# Varying an antibody Fv against a phosphotyrosine protein phosphatase I domain

This site poses a problem of mixed charge: an arginine-rich loop lies beside an acidic one, with aromatic rings in both. A binder must replace the water around these charges with suitable partners. The target was a phosphotyrosine protein phosphatase I domain-containing protein from the PVC group.

Target sequence: MLNEETEKWRVLFVCGRNQWRSPTGEKLYENDQRMLVRSAGLRASSRRKLAAADIEWADVIFVMEAEQMKRIREGYRDLLGGIQLVNLEIPDEYQYMDPELIELLRAGVESWWEE

Starting Fv: VH: QVQLQESGPGLVKPSQTLSLTCSFSGFSLTEPSVIVGWIRQPSGKGLEWLAHISSSDLKRYNPSLKSRLTISKDTSKNQVSLKITSVTAADTAVYFCAHLLFEESDEDYWGQGTLVTVSS VL: DIQMTQSTSSLSASVGDRVTITCRASQSIINNVNWYQQKPGKAVKLLIYYANDLYSGVPSRFSGSGSGTDYTLTISSLQQEDFATYFCQQPLVFPLTFGQGTKLEIK

Modelled complex:
């Protein structure tokens, strides 16, 4: 007998270009048993550009800065019902897998989880 | 009209401290996503990143030189400074400052560089 | 540390030629490569970022390509002002590192 398992949270990390901050979040949690993870960027030149399908997939969206949250709300308002949108407040000054970036991402995501 | 200009001593004796200043215009360290860094190039050789500082005062140093480097900023003067202690002939190079491209920024600009020679 | 290797240190070509300059990273850098142009007595200029994005004000004869560990800068029709040294650079991880440069000489 096969059971469909839907208990994992669908977590989307978003930053400007999906180059450093959001891919670090995705990498950090890629094997976490609580979550399915994706990452994307808001700018046209992103490694992987945020699409409507990503918004429709997500249960929670973590952004790094308030301007990113604003841009998602303006661009995708009709798709955000039932989705949590969380600003991690991580400024654009960290490269991929920077130890301080990892600490900030873990602190923000784990704080959200405990609520 | 973004401009960066390096200033330095030209000649420094071994074991002394090398001090460099980057003066810039057309942007400010009060802006988000501003990163100013130092890169050097020994004669006939490649480029080596030394350090950078963000508008929020986050500092990063090349690990191979970290104990000898200090980067700082003066936001009101639009200046970023680098000190290199205990210099040797290996520190002879052209030194560049640059506004470095980051994820939310579309800006990359370099100064013309300043030659520093370490010699007795 | 990620090493960036440009296997060709010097390259000669004529005006109008198509020129390709290569860069290899010591590990996958996921398109995190910048290409810089350096001319004697001038500020260093960014040409291409994120492997294939053209920086503002750069002529369209410059392009970038590649993936994984292998990247290229292409000049589709070489001009006299393109005499310069070209560097690749990875901004992905700490420390930031550059290739040793490829000097392009116009004959």
């Amino acid at each position: 007998m096969l059971n469909e398992e839907t208990e994992k949270w669908r977590v989307l990390f978003v930053c400007g270009r999906n180059q450093w901050r959001s891919p670090t979040g995705e990498k950090l949690y890629e094997n976490d048993q609580r979550m399915l993870v994706r990452s994307a960027g808001l700018r046209a030149s992103s490694r992987r550009k945020l699409a409507a399908a990503d918004i429709e997939w997500a249960d929670v969206i973590f952004v790094m800065e308030a301007e990113q949250m604003k841009r998602i709300r303006e661009g995708y308002r009709d798709l955000l019902g039932g989705i949590q949108l969380v600003n991690l407040e991580i400024p654009d000054e960290y490269q991929y897998m920077d130890p301080e970036l990892i600490e900030l991402l873990r602190a923000g995501v784990e704080s959200w989880w405990e609520e | 009209q973004v401009q960066l200009q390096e200033s330095g001593p030209g000649l420094v004796k071994p074991s002394q401290t090398l001090s460099l200043t980057c003066s810039f215009s057309g942007f400010s360290l009060t802006e988000p996503s501003v990163i100013v860094g130092w890169i050097r190039q020994p004669s006939g050789k490649g480029l080596e990143w030394l350090a950078h500082i963000s508008s929020s005062d986050l500092k990063r140093y090349n690990p191979s030189l970290k104990s000898r480097l200090t980067i700082s900023k003066d936001t009101s003067k639009n200046q970023v400074s680098l000190k290199i202690t205990s210099v040797t002939a290996a520190d002879t190079a052209v030194y560049f400052c640059a506004h470095l491209l980051f994820e939310e920024s579309d800006e990359d600009y370099w100064g013309q560089g300043t030659l520093v020679t370490v010699s007795s | 540390d990620i090493q960036m290797t440009q296997s060709t240190s010097s390259l000669s070509a004529s005006v109008g030629d198509r020129v390709t300059i290569t860069c290899r990273a010591s590990q996958s850098i996921i398109n995190n490569v910048n290409w810089y142009q350096q001319k004697p007595g001038k500020a260093v200029k960014l040409l291409i970022y994120y492997a294939n994005d053209l920086y503002s004000g750069v002529p369209s004869r410059f392009s970038g390509s590649g993936s994984g560990t292998d990247y290229t800068l292409t000049i589709s029709s070489l001009q006299q002002e393109d005499f310069a040294t070209y560097f690749c650079q990875q901004p992905l991880v700490f420390p930031l590192t550059f290739g040793q440069g490829t000097k392009l000489e116009i004959k």

All structures and binding outcomes here were computed, not measured. Numbering is sequential along each chain.

## Heavy-chain H52Y/D106W

The starting Fv served as the current lead. Its heavy-chain H52 grazed target Q95, while D106 formed salt bridges with target R17 and R43. When H52Y/D106W was introduced, the predicted verdict for binding was impairment.

Y52 remained peripheral, and W106 rested against target R17. Losing the aspartate's charge probably hurt, although heavy-chain E104 picked up a bridge to target R43.

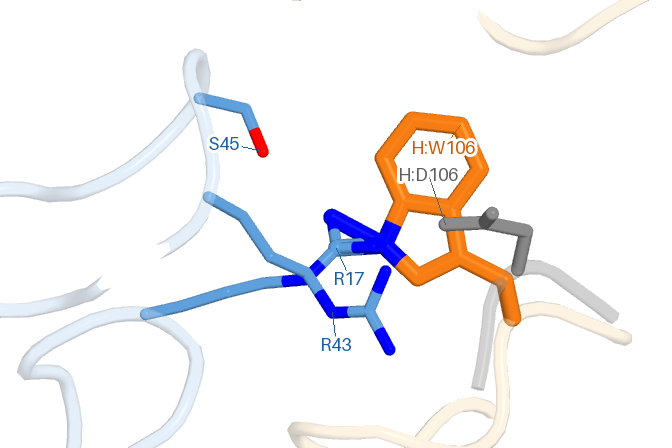
Heavy-chain D106W, with the old side chain gray, the new one orange, and target R17, R43 and S45 blue. Only one of the repeated predictions is pictured each time, with dashes for its possible hydrogen bonds; the text follows the consensus of the predictions, so the two can differ.

## Heavy-chain E103D/E104T/D106S and light-chain Y49L

Heavy-chain E103 and E104 both paired with target R21 and hydrogen-bonded to the arginine-rich loop's backbone, while D106 bridged its two arginines. Light-chain framework residue Y49 brushed target R17 and S45. Were the binder to take on all four mutations, the expected result would be a large loss of binding.

No reliable pose emerged. Shortening one acid and removing two may have undone the charge pairing.

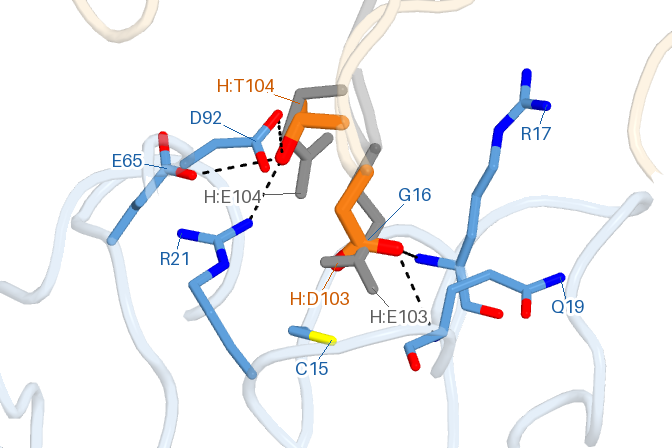
Heavy-chain E103D/E104T with target G16, R17, Q19, R21 and D92.

## Heavy-chain S56E and light-chain Y50E

Heavy-chain S56, in CDR-H2, hydrogen-bonded to target E93, and light-chain Y50 lay against target Q19 and R47. Given glutamate at both positions, the model expected greatly diminished binding.

This candidate could not be placed confidently. Repulsion from target E93 and loss of the tyrosine's packing were both plausible causes.

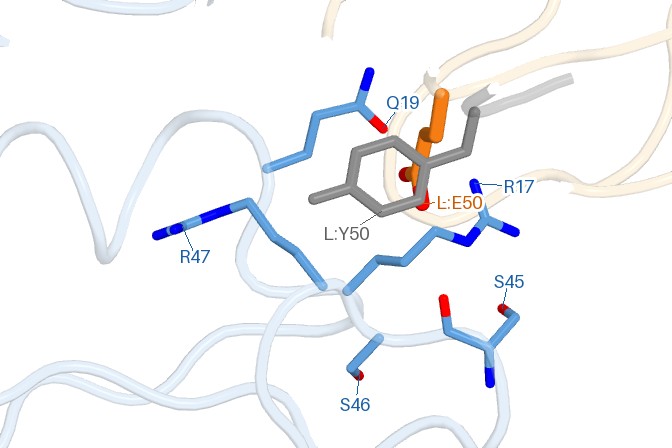
Light-chain Y50E with target R17, Q19 and R47.

## Heavy-chain S54N

Heavy-chain S54 sat against target E93 and hydrogen-bonded to it. The computation for S54N gave much weaker binding.

Asparagine may have suited that hydrogen bond's geometry poorly, but without a dependable pose the cause stayed uncertain.

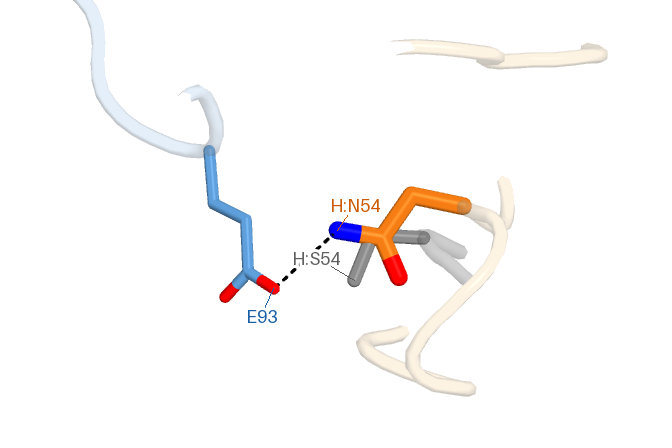
Heavy-chain S54N with target E93.

## Heavy-chain S56K/D106G and light-chain I30Y/Y50F

Heavy-chain S56 and D106 engaged target E93 and the R17/R43 pair, respectively. Light-chain I30 skimmed target R47, and Y50 met target Q19 and R47. Once these mutations were made, the binder was predicted to grip far more loosely than the current lead.

The pose shifted: K56 paired with target E65, G106 scarcely reached target R17, and both new rings met target Y96. These contacts apparently could not repay the lost salt bridges, including one from heavy-chain R60 to target D98.

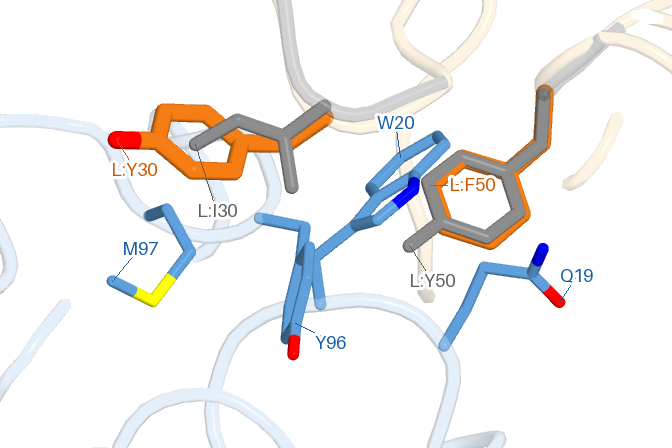
Light-chain I30Y/Y50F with target Q19, W20, Y96 and M97, the old binder overlaid on the new pose.

## Light-chain I30M/D53Q

Light-chain I30 in CDR-L1 and D53 in CDR-L2 made only glancing contact with target R47 and S45, respectively. If I30M/D53Q were made, the model suggested, binding would be improved.

M30 packed against target R47 and Y96, and Q53 against target S45. Longer, flexible side chains probably filled gaps at the rim, though neither was tested alone. This candidate replaced the starting Fv as the current lead.

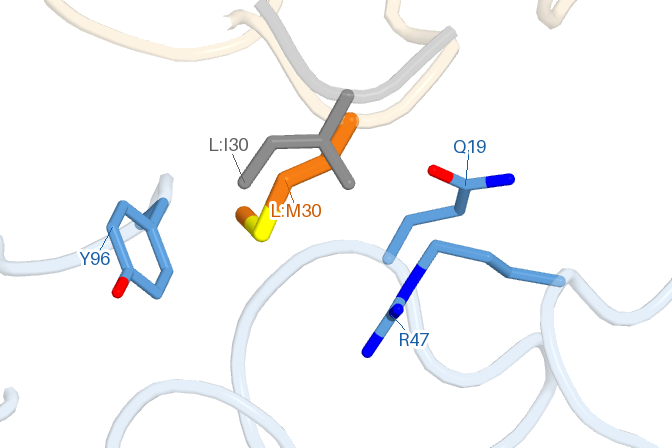
Light-chain I30M with target Q19, R47 and Y96.

## Heavy-chain F102T

Heavy-chain F102, in CDR-H3, lay against target W20, D92, E93 and Q95. With F102T introduced, the computed verdict was improvement.

T102 hydrogen-bonded to target D92 and, through its backbone, to target R17. A small hydroxyl-bearing residue seemed to suit these acidic surroundings better than a ring. The mutation was carried forward.

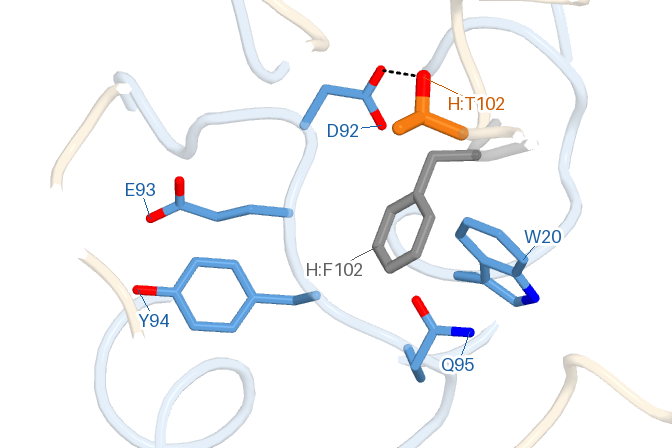
Heavy-chain F102T with target W20, D92, E93 and Q95.

## Heavy-chain E104D and light-chain Q53N

Heavy-chain E104 bridged to target R21 and hydrogen-bonded to target Q68 and the G16 backbone. Light-chain Q53 touched target S45. Were both shortened, to aspartate and asparagine, the expected result would be little change in binding.

D104 paired with target R43 instead, perhaps an even trade, and N53 still reached target S45. Neither mutation was kept.

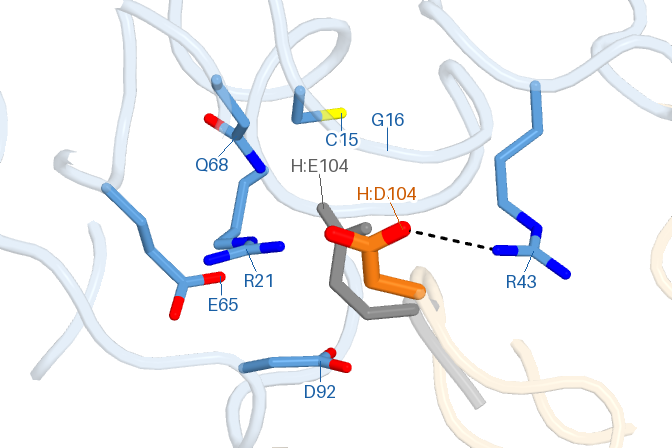
Heavy-chain E104D with target G16, R21, R43 and Q68.

## Heavy-chain S54Y/R60Y

Heavy-chain S54 hydrogen-bonded to target E93, and R60 paired with target D98 and E100. Given S54Y/R60Y, the model expected essentially unaltered binding, and the current lead stood.

Y54 lay against target E93, while Y60 hydrogen-bonded to target D98 and the E93 backbone, possibly offsetting the lost bridges. Since tyrosine fitted here, size alone was unlikely to explain the S54N result.

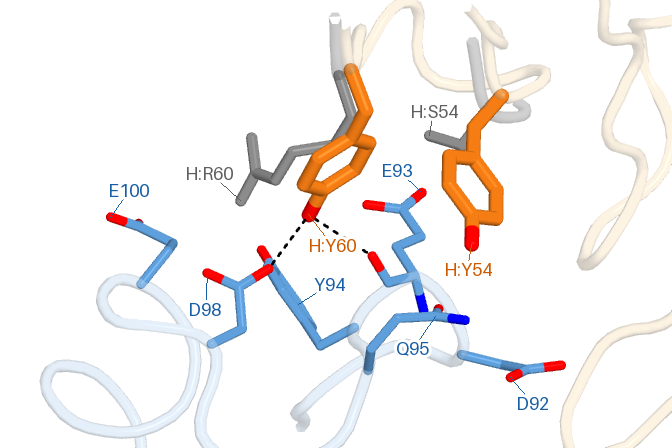
Heavy-chain S54Y/R60Y with target E93, D98 and E100.

## Heavy-chain T102Y

Heavy-chain T102 held hydrogen bonds to target D92 and R17. For T102Y, the computed outcome was weaker binding, so threonine stayed.

Y102 touched target W20 and D92 through Q95, adding hydrogen bonds. However, heavy-chain S33 lost its bond to target D92, and heavy-chain E103 lost contact with target C15. The ring may have gained contacts at its neighbours' expense.

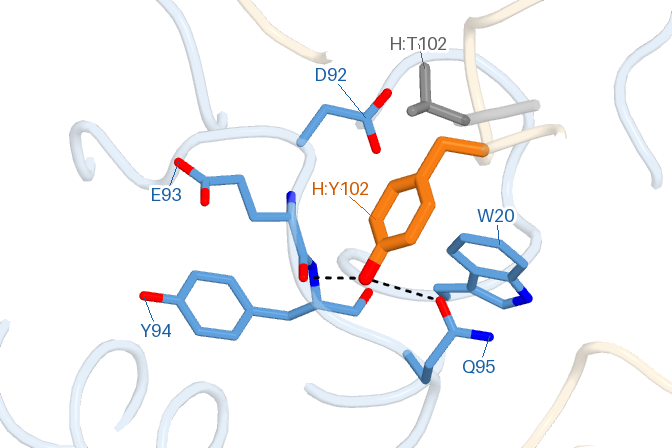
Heavy-chain T102Y with target W20 and D92 through Q95.

## Light-chain V93P/L96Y

In CDR-L3, light-chain V93 leaned on target Y96, and light-chain L96 grazed target Q95. Once V93P/L96Y was made, the modelled grip was far looser than the current lead's, and the pair was dropped.

P93 made no steady contact, and the new tyrosine hardly reached target Q95. Proline may have reshaped the loop and shifted the Fv, since heavy-chain D106 also lost its bridge to target R43.

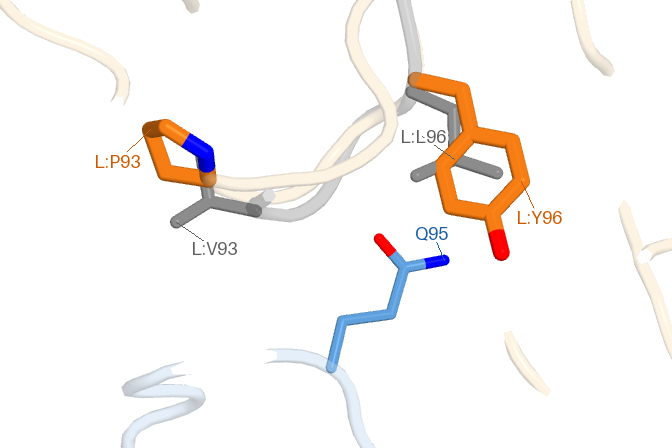
Light-chain V93P/L96Y with target Q95, the old binder overlaid on the new pose.

## Heavy-chain L58F/T102N/E103L and light-chain Y49R

Heavy-chain L58 covered target E93 and Y94, T102 bonded to target D92, and E103 engaged target R21 and the adjoining backbone. Light-chain Y49 touched target R17. If these mutations were made, predicted binding would be severely compromised.

No trustworthy pose resulted, and the candidate was set aside. Leucine cannot replace the polar bonds of E103, making it a likely but unproven culprit.

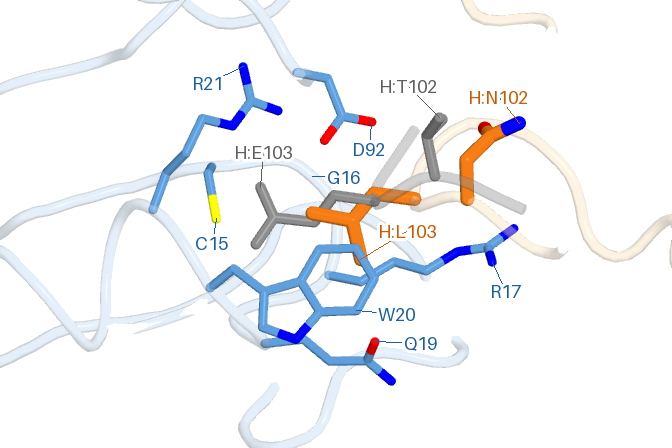
Heavy-chain T102N/E103L with target C15, R17, Q19, W20, R21 and D92.

## Heavy-chain S56T/S105G and light-chain N32S/F94L

Heavy-chain S56 bonded to target E93, while S105 only brushed target R17, R43 and D92. Light-chain N32 hydrogen-bonded to target Q19 and W20, and F94 met target Q95. With all four mutations introduced, the predicted verdict was improvement.

T56 kept its hydrogen bond and added packing, and the G105 backbone bonded to target R17. S32 retained the bond to target Q19, and L94 still met target Q95. Extra packing and a more pliable CDR-H3 may have helped, but no mutation could be credited individually. This became the current lead.

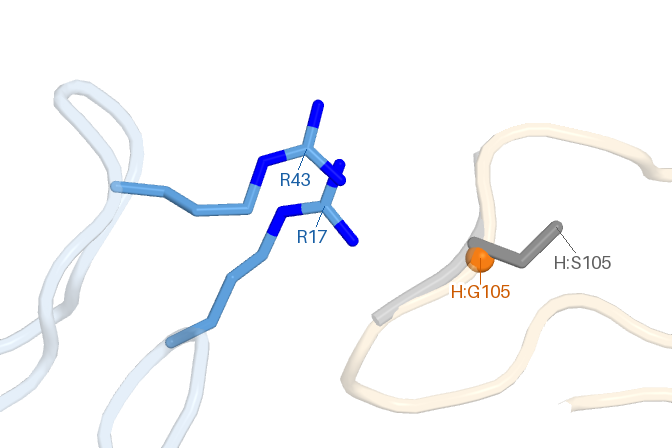
Heavy-chain S105G with target R17 and R43.

## Heavy-chain G105D and light-chain L94I

The heavy-chain G105 backbone bonded to target R17, and light-chain L94 rested on target Q95. Were the binder to take on G105D and L94I, the expected result would be about the same binding.

I94 preserved the packing, while D105 lost the bond and formed no salt bridge. Heavy-chain T102 regained its backbone bond to target R17, perhaps compensating. The current lead stood.

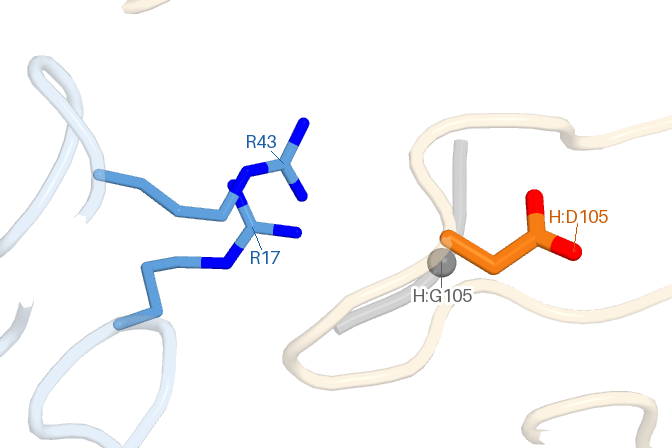
Heavy-chain G105D with target R17 and R43.

## The resulting Fv and what the target favors

The best candidate carried heavy-chain S56T/F102T/S105G and light-chain I30M/N32S/D53Q/F94L. It had a confidently modelled interface and ranked far above the start in predicted binding.

Final Fv: VH: QVQLQESGPGLVKPSQTLSLTCSFSGFSLTEPSVIVGWIRQPSGKGLEWLAHISSTDLKRYNPSLKSRLTISKDTSKNQVSLKITSVTAADTAVYFCAHLLTEEGDEDYWGQGTLVTVSS VL: DIQMTQSTSSLSASVGDRVTITCRASQSIMNSVNWYQQKPGKAVKLLIYYANQLYSGVPSRFSGSGSGTDYTLTISSLQQEDFATYFCQQPLVLPLTFGQGTKLEIK

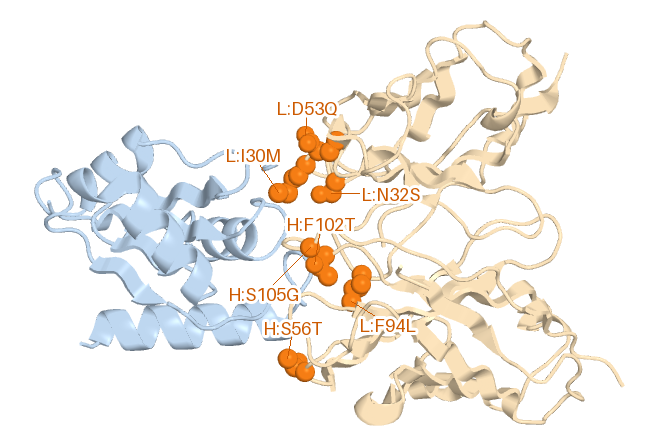
The whole complex, with the target pale blue, the binder pale orange and side chains that differ from the start as orange spheres.

The predictions favored an acidic CDR-H3 facing the target's arginines: heavy-chain E103 against the loop backbone and target R21, glutamate or aspartate at 104, and D106 between target R17 and R43. Small, polar heavy-chain T102 was preferred to aromatic rings. Along the acidic loop, the best arrangement placed heavy-chain hydroxyls at 33, 54 and 56 against target D92 and E93, with heavy-chain R60 near target D98 and E100, although tyrosines at 54 and 60 were tolerated together.

At the rim, the predictions favored packing by light-chain M30, Y50, Q53 and V93. They argued against heavy-chain S54N and, with less certainty about individual causes, against removing CDR-H3 acids, adding an acid beside target E93, or putting proline at light-chain position 93.